An antibody Fv against hydrogenase maturation factor HypA

We begin with an isoleucine near the target's N-terminus, which sits where a loop runs into a helix and is ringed by the antibody's aromatic side chains. The target is hydrogenase maturation factor HypA from Thermoprotei. Every structure and effect we discuss comes from computation, not measurement.

Here is the target: MLYRVSIVHEYSIAEGVVLSVKSLMREEGLSEVSEVTLSVGDLAQIDKEVLLELLKILSSEYGLGNVKYVIVSEETTFKCNYCGFSWGWSSVKDSILKDLCGDFIECDNPVHFIPDLINVFMKCPKCGSQDYNILTGYDVRLVSIKGVK

Here is the starting Fv: VH: DVQLQESGPSLVKPSQTLSLTCSVTGDSITSGFRSWIRKFPGNRLEYMGYVFYSEYIFYNPSLKSRISITRDTSKNQYYLDLNSVTTEDTATYYCANLNPRYWGQGTLVTVSA VL: DIVLTQSPATLSVTPGNSVSLSCRASQSVNNFLHWYQQKSHESPRLLIKYATTRESGIPSRFRGRGRGTRFRLSINSVETEDFGMYFCQQAKSDPLTFGGGTKLEIK

Predicted structure:
Amino acid sequence: MLYRVSIVHEYSIAEGVVLSVKSLMREEGLSEVSEVTLSVGDLAQIDKEVLLELLKILSSEYGLGNVKYVIVSEETTFKCNYCGFSWGWSSVKDSILKDLCGDFIECDNPVHFIPDLINVFMKCPKCGSQDYNILTGYDVRLVSIKGVK
Amino acid sequence: DVQLQESGPSLVKPSQTLSLTCSVTGDSITSGFRSWIRKFPGNRLEYMGYVFYSEYIFYNPSLKSRISITRDTSKNQYYLDLNSVTTEDTATYYCANLNPRYWGQGTLVTVSA
Amino acid sequence: DIVLTQSPATLSVTPGNSVSLSCRASQSVNNFLHWYQQKSHESPRLLIKYATTRESGIPSRFRGRGRGTRFRLSINSVETEDFGMYFCQQAKSDPLTFGGGTKLEIK
């Protein structure tokens, strides 16, 4: 079965990461990089397995060799525009998934969550406002690199 | 050295299928992205679609499912089929990779009665 | 679809002067924006990836900047080989889209 899915976002992230690593190698005088750590937000619409595969492919194409890529989770956080309260996805996840999914068993398998649907169900835990922004943990960040000078 | 070259008809009649071939040298078509991009008269570019391995395919919805991108690894070629063409499909067609560093030369296809 | 609006449509310049081309996105594309040059009778040439990163072999007189919805391509001290069309392209989401282009021509 042909798999009709857009991967351009993961590809763009992966290529951007590899190019950033190459730039940091020049700036820091590294002769090689052995490990790169990335943070990925809990609600980022990113297939981590696809991202890792693309990172491996692009590292080879750009001459970085066998770099170990480590992905750590970063909690997506929000800030209420009305009252200024900040909260994390983990503090509201169970309630929102219950409202979105109800008793539907397949909602627990495979976890594909669309951030736009969150906007319908989530409100500020302190004041109840639905006027909030994502504060952190929206996308992918380069956390660190390990290499040899 | 990677090279891409389009081949196919320069004239196609309305309602027919436009079929183009991209021949790739210096790289295996089983790696990376294999795309089609077209340029209309007036310099407007449209990203038609791509394939990455056999598992990841994207077609621009503007083409209303008229597009198919396939490949033949034994010939190191990949293909564009665009069904039910109209004069609005007149354009220069390029084969390319995703955010392409490598472009074919382009082939002008005119759709005319 | 993310719409990219390039301005000006045409930019006339005397060689040796500097220019700046604009690309605006209808929604944020972060830094997932690329720039291409297309000269007459040639295929497009990738200049800049990810808003700011020059491709190998691209002269340093080409510089990209921007993030989010507003992007610019600067050409310092334009040379005669620089005349032609310039396109921006977003790589944030499918469908990948291009701007309408800016024609750089001799004044």

Numbering is sequential along each chain. That isoleucine is target Ile7. The heavy chain covers it and the preceding loop, while the light chain lies along the following helix.

Mutant 1. Light-chain N30S shortens a CDR-L1 asparagine that only grazes target Asp139. For this variant, we'd expect binding on par with the working design, for now the starting Fv. The serine finds no steady partner, suggesting that the contact matters little.

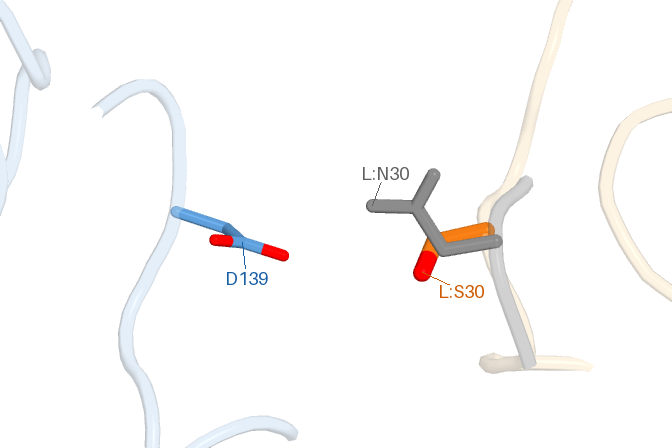
Light-chain N30S near target Asp139, with the old side chain gray, the new one orange and target residues blue. In every panel, a dashed line is a polar contact in that particular model; the text follows the consensus of the predictions, so the two can differ.

Mutant 2. Consider heavy-chain Y59G, which removes a CDR-H2 ring lying against target Arg4. Predicted affinity is lowered, and no reliable pose emerges. Aromatic rings pair well with arginine, and glycine offers no substitute surface.

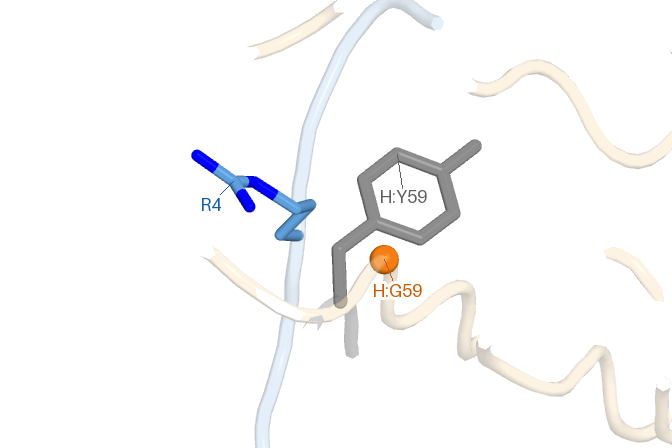
Heavy-chain Y59G beside target Arg4.

Mutant 3. Light-chain A91N/D94R alters CDR-L3, where the Ala91 backbone hydrogen-bonds to target Ser12, and Asp94 hydrogen-bonds to target Ser6 and touches Val8. We get a large loss in computed affinity, with no dependable pose. Asparagine may crowd the helix, and arginine cannot accept hydrogen bonds as aspartate does; either could be responsible.

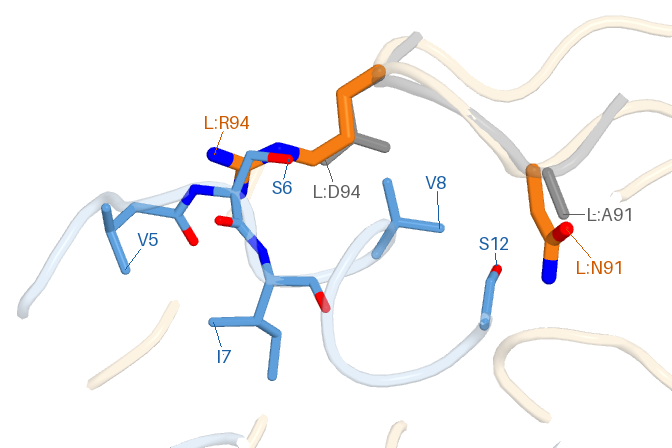
Light-chain A91N/D94R overlaid on the earlier pose, with target Ser6, Val8 and Ser12.

Mutant 4. Heavy-chain E55G/N99I replaces CDR-H2 Glu55, which has no steady contact, and CDR-H3 Asn99, which brushes target Tyr11 and Glu15. The prediction, in summary, is a major setback. The pose is uncertain, but isoleucine may be a poor neighbor for that glutamate.

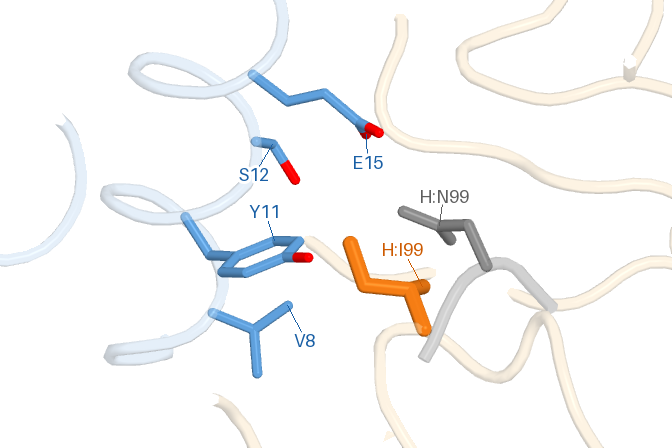
Heavy-chain N99I near target Tyr11 and Glu15.

Mutant 5. Heavy-chain F33V shrinks the CDR-H1 ring resting on target Ile7 and Tyr11. Following this replacement, modelled binding is severely impaired, and the binder has no convincing placement. Valine is hydrophobic too, but probably too short to bridge those residues.

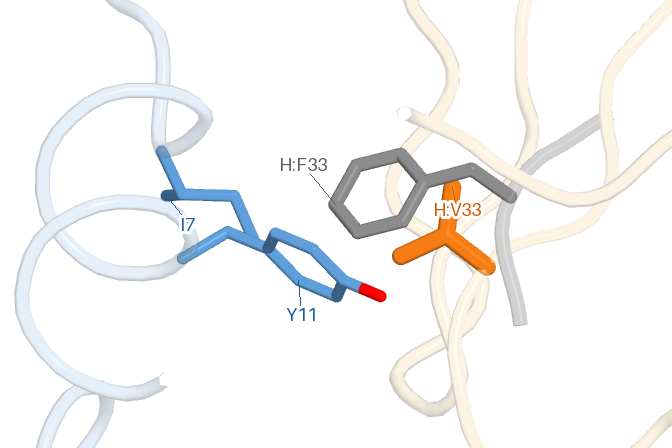
Heavy-chain F33V with target Ile7 and Tyr11.

Mutant 6. Heavy-chain Y50F/F52L changes two CDR-H2 rings. Both contact target Ile7, and Phe52 also reaches Leu54 and Ile57. The pair falls far short of the working design in predicted binding. Without a trustworthy pose, we cannot tell whether the missing hydroxyl or the missing ring matters more.

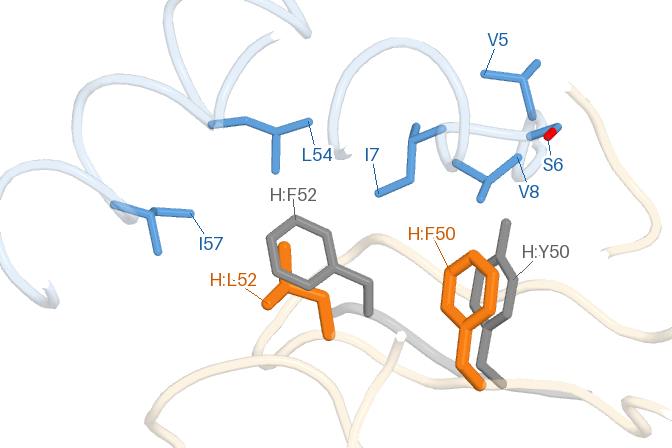
Heavy-chain Y50F/F52L among target Ile7, Leu54 and Ile57.

Mutant 7. We combine heavy-chain L98G, at a CDR-H3 contact with target Tyr11, and light-chain F32L, at a CDR-L1 contact with target His9, Ser12 and Ile13. We'd expect weaker binding here. Glycine loses Tyr11, leucine misses His9, and light-chain Lys49 gives up its salt bridge to target Glu15. New contacts, including light-chain Arg67 with target Asp139, apparently do not compensate.

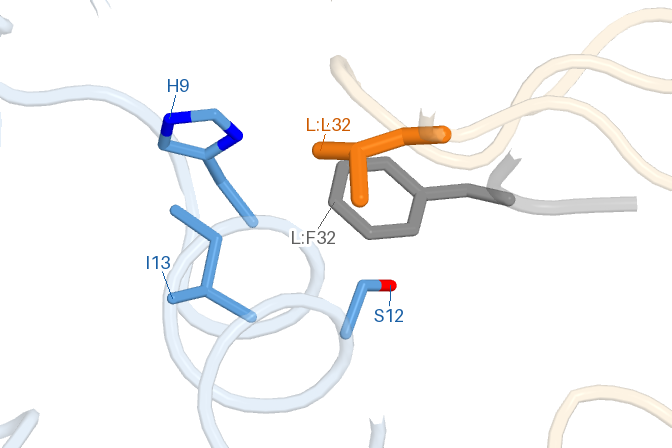
Light-chain F32L against target His9, Ser12 and Ile13.

Mutant 8. Consider light-chain N30H/D94M, at the residues beside target Asp139 and Ser6, respectively. Predicted affinity drops sharply, and the pose is unresolved. Both mutants lacking Asp94 fare badly, which points to its hydrogen bonding, though neither isolates it.

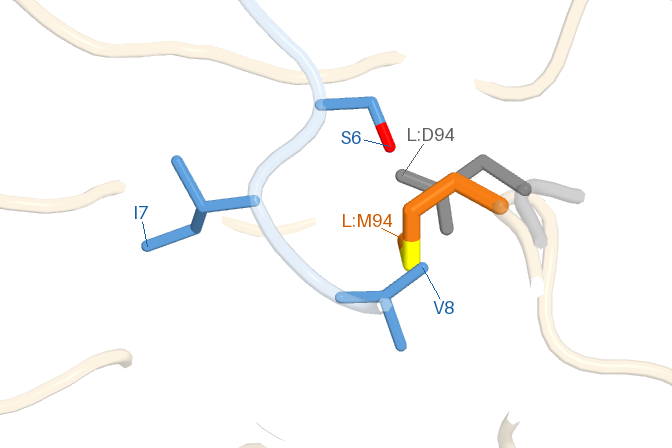
Light-chain D94M overlaid on the earlier pose, with target Ser6, Ile7 and Val8.

Mutant 9. Light-chain L96Q puts a polar amide in place of a CDR-L3 leucine touching target Val8. This brings a gain in computed affinity and becomes the working design. Glutamine keeps the Val8 contact. Heavy-chain Phe52 now reaches target Tyr11 and heavy-chain Tyr56 hydrogen-bonds to target Glu53, although heavy-chain Leu98 slackens on Tyr11 and light-chain Lys49 loses its salt bridge. A small repositioning may be the benefit; the local contact doesn't explain it.

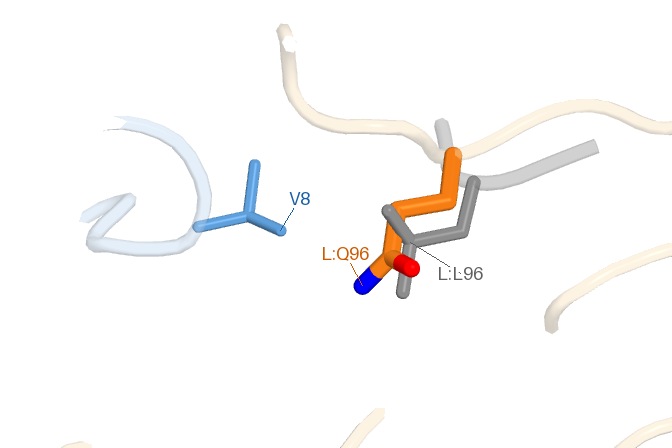
Light-chain L96Q next to target Val8.

Mutant 10. Heavy-chain G32R adds a long, charged side chain at a CDR-H1 position with no steady contact. The predicted effect is neutral. Arginine only skims target Glu61, while heavy-chain Asn99 loses a hydrogen bond to target Glu15. Nearby opposite charge seems insufficient without a firm salt bridge.

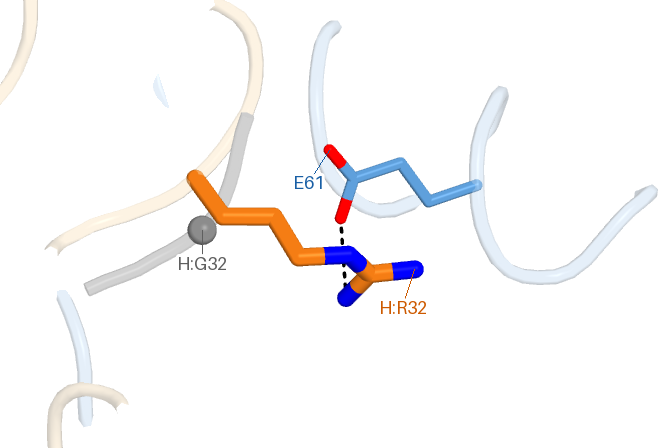
Heavy-chain G32R near target Glu61.

Mutant 11. Heavy-chain Y53L/Y59K replaces CDR-H2 Tyr53, which rests on target Ile57 and hydrogen-bonds to Glu61, and Tyr59, the partner of target Arg4. Afterward, modelled binding is greatly impaired. Leucine merely grazes target Glu53, lysine holds nothing steadily, and contacts with target Tyr3 disappear. Losing both rings probably loosens the whole loop.

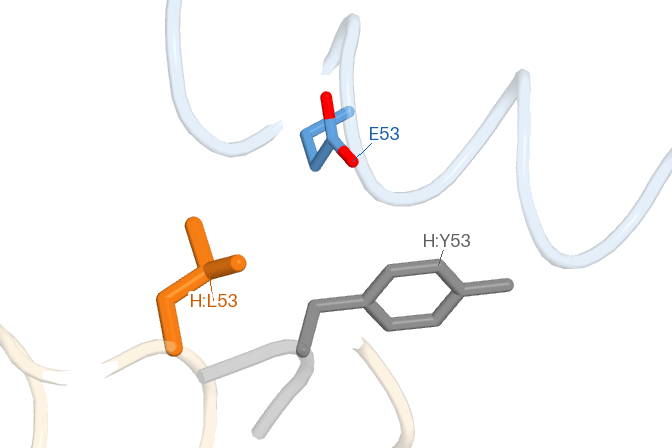
Heavy-chain Y53L near target Glu53, with the old binder overlaid on the new pose.

Mutant 12. Heavy-chain E55G comes with light-chain A91G. Glu55 now pairs backbone to backbone with target Tyr3 and sits near the like-charged Glu53, while Ala91 bonds to target Ser12. The combination is predicted to underperform the working design. Both backbone bonds survive, and heavy-chain Ser54 gains a hydrogen bond to Glu53, so the contacts leave the decline unexplained.

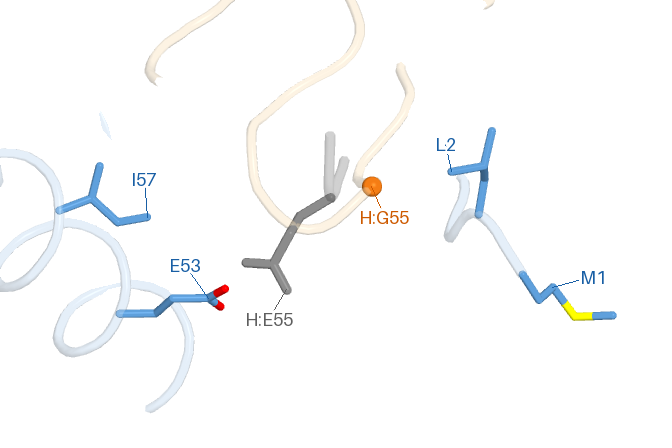
Heavy-chain E55G with target Met1, Leu2, Glu53 and Ile57.

Mutant 13. Heavy-chain E55G alone removes that same acid near target Glu53. We'd expect binding to match the working design, which we keep. The Tyr3 backbone bond persists, and relieving the repulsion yields no net benefit. This implicates light-chain A91G in mutant 12, perhaps through added flexibility, and casts suspicion on heavy-chain N99I in mutant 4.

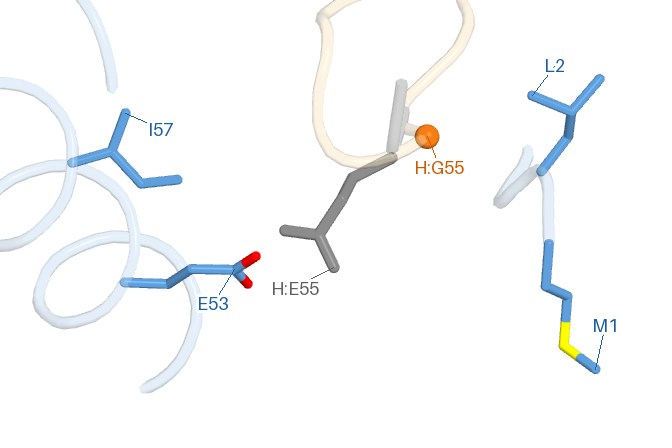
Heavy-chain E55G near target Leu2 and Glu53.

Mutant 14. Consider heavy-chain F33Y/Y59R, at the rings contacting target Ile7 and Tyr11, and target Arg4, respectively. Predicted affinity is lowered. The new tyrosine keeps Tyr11 but loses Ile7, the arginine has no steady partner, and backbone bonds to target Tyr3 vanish. The hydroxyl may fit poorly, or Arg4 may repel the new charge.

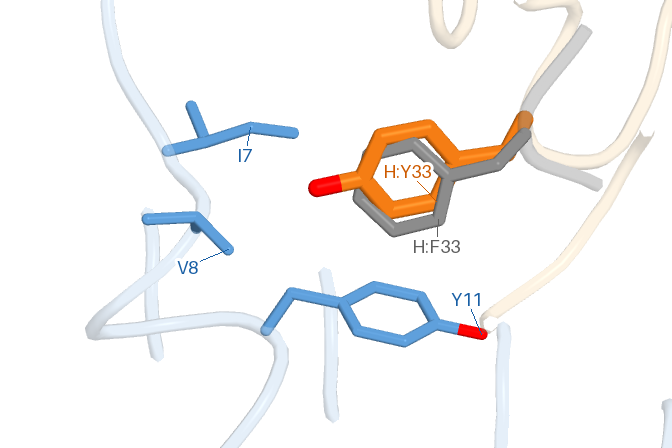
Heavy-chain F33Y with target Ile7, Val8 and Tyr11.

Mutant 15. Heavy-chain E55L/L98D replaces the acid near target Glu53 and a leucine now only brushing target Tyr11. The result is a gain in computed affinity, and both replacements enter the working design. Leu55 retains the Tyr3 backbone bond, Asp98 has no steady contact, and light-chain Lys49 recovers its salt bridge to target Glu15. Leucine may relieve repulsion without glycine's flexibility, but neither replacement can be credited alone.

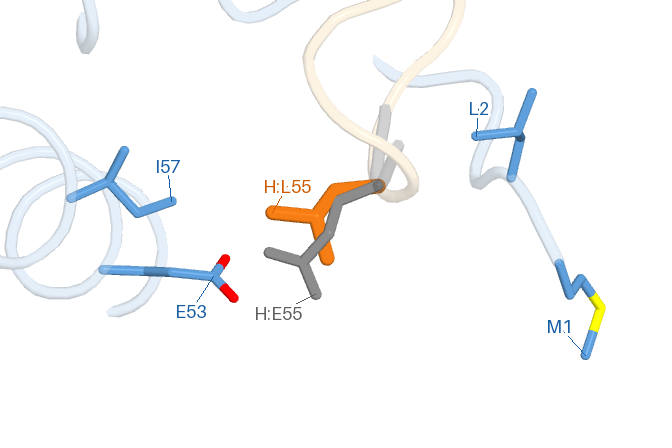
Heavy-chain E55L with target Met1, Leu2, Glu53 and Ile57.

Our best design therefore carries light-chain L96Q and heavy-chain E55L/L98D. It is predicted to bind far better than the start, with moderate confidence in the modelled interface.

Here is its sequence: VH: DVQLQESGPSLVKPSQTLSLTCSVTGDSITSGFRSWIRKFPGNRLEYMGYVFYSLYIFYNPSLKSRISITRDTSKNQYYLDLNSVTTEDTATYYCANDNPRYWGQGTLVTVSA VL: DIVLTQSPATLSVTPGNSVSLSCRASQSVNNFLHWYQQKSHESPRLLIKYATTRESGIPSRFRGRGRGTRFRLSINSVETEDFGMYFCQQAKSDPQTFGGGTKLEIK

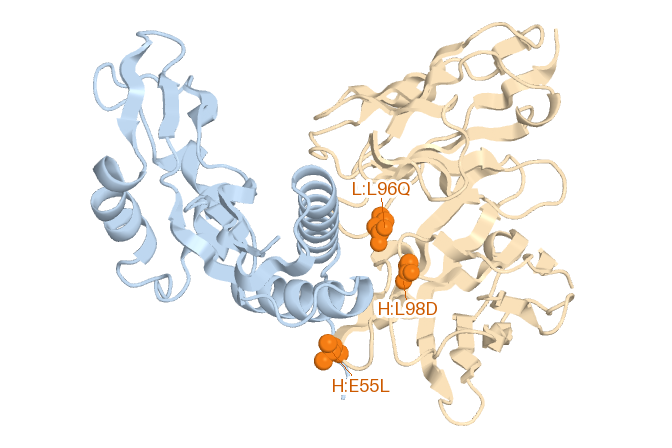
The final complex, with the target pale blue, the binder pale orange and side chains differing from the start as orange spheres.

So what does this target want? The predictions favor aromatic rings at heavy-chain positions 33, 50, 52 and 53, covering target Ile7, Tyr11, Leu54 and Ile57. They also favor heavy-chain Tyr59 against target Arg4, with CDR-H2 pairing along the backbone of target Tyr3 and Val5. Leucine at heavy-chain 55 and aspartate at 98 are supported as a pair.

On the light chain, they favor glutamine at 96 beside target Val8 and, less directly, phenylalanine at 32, alanine at 91 and aspartate at 94, which accepts hydrogen bonds around target Ser6. Target Glu15 is met by donors: light-chain Lys49 and Tyr50, and heavy-chain Asn99. The predictions argue against shrinking the central rings, placing positive charge opposite Arg4, or trading those donors and acceptors for hydrophobic side chains.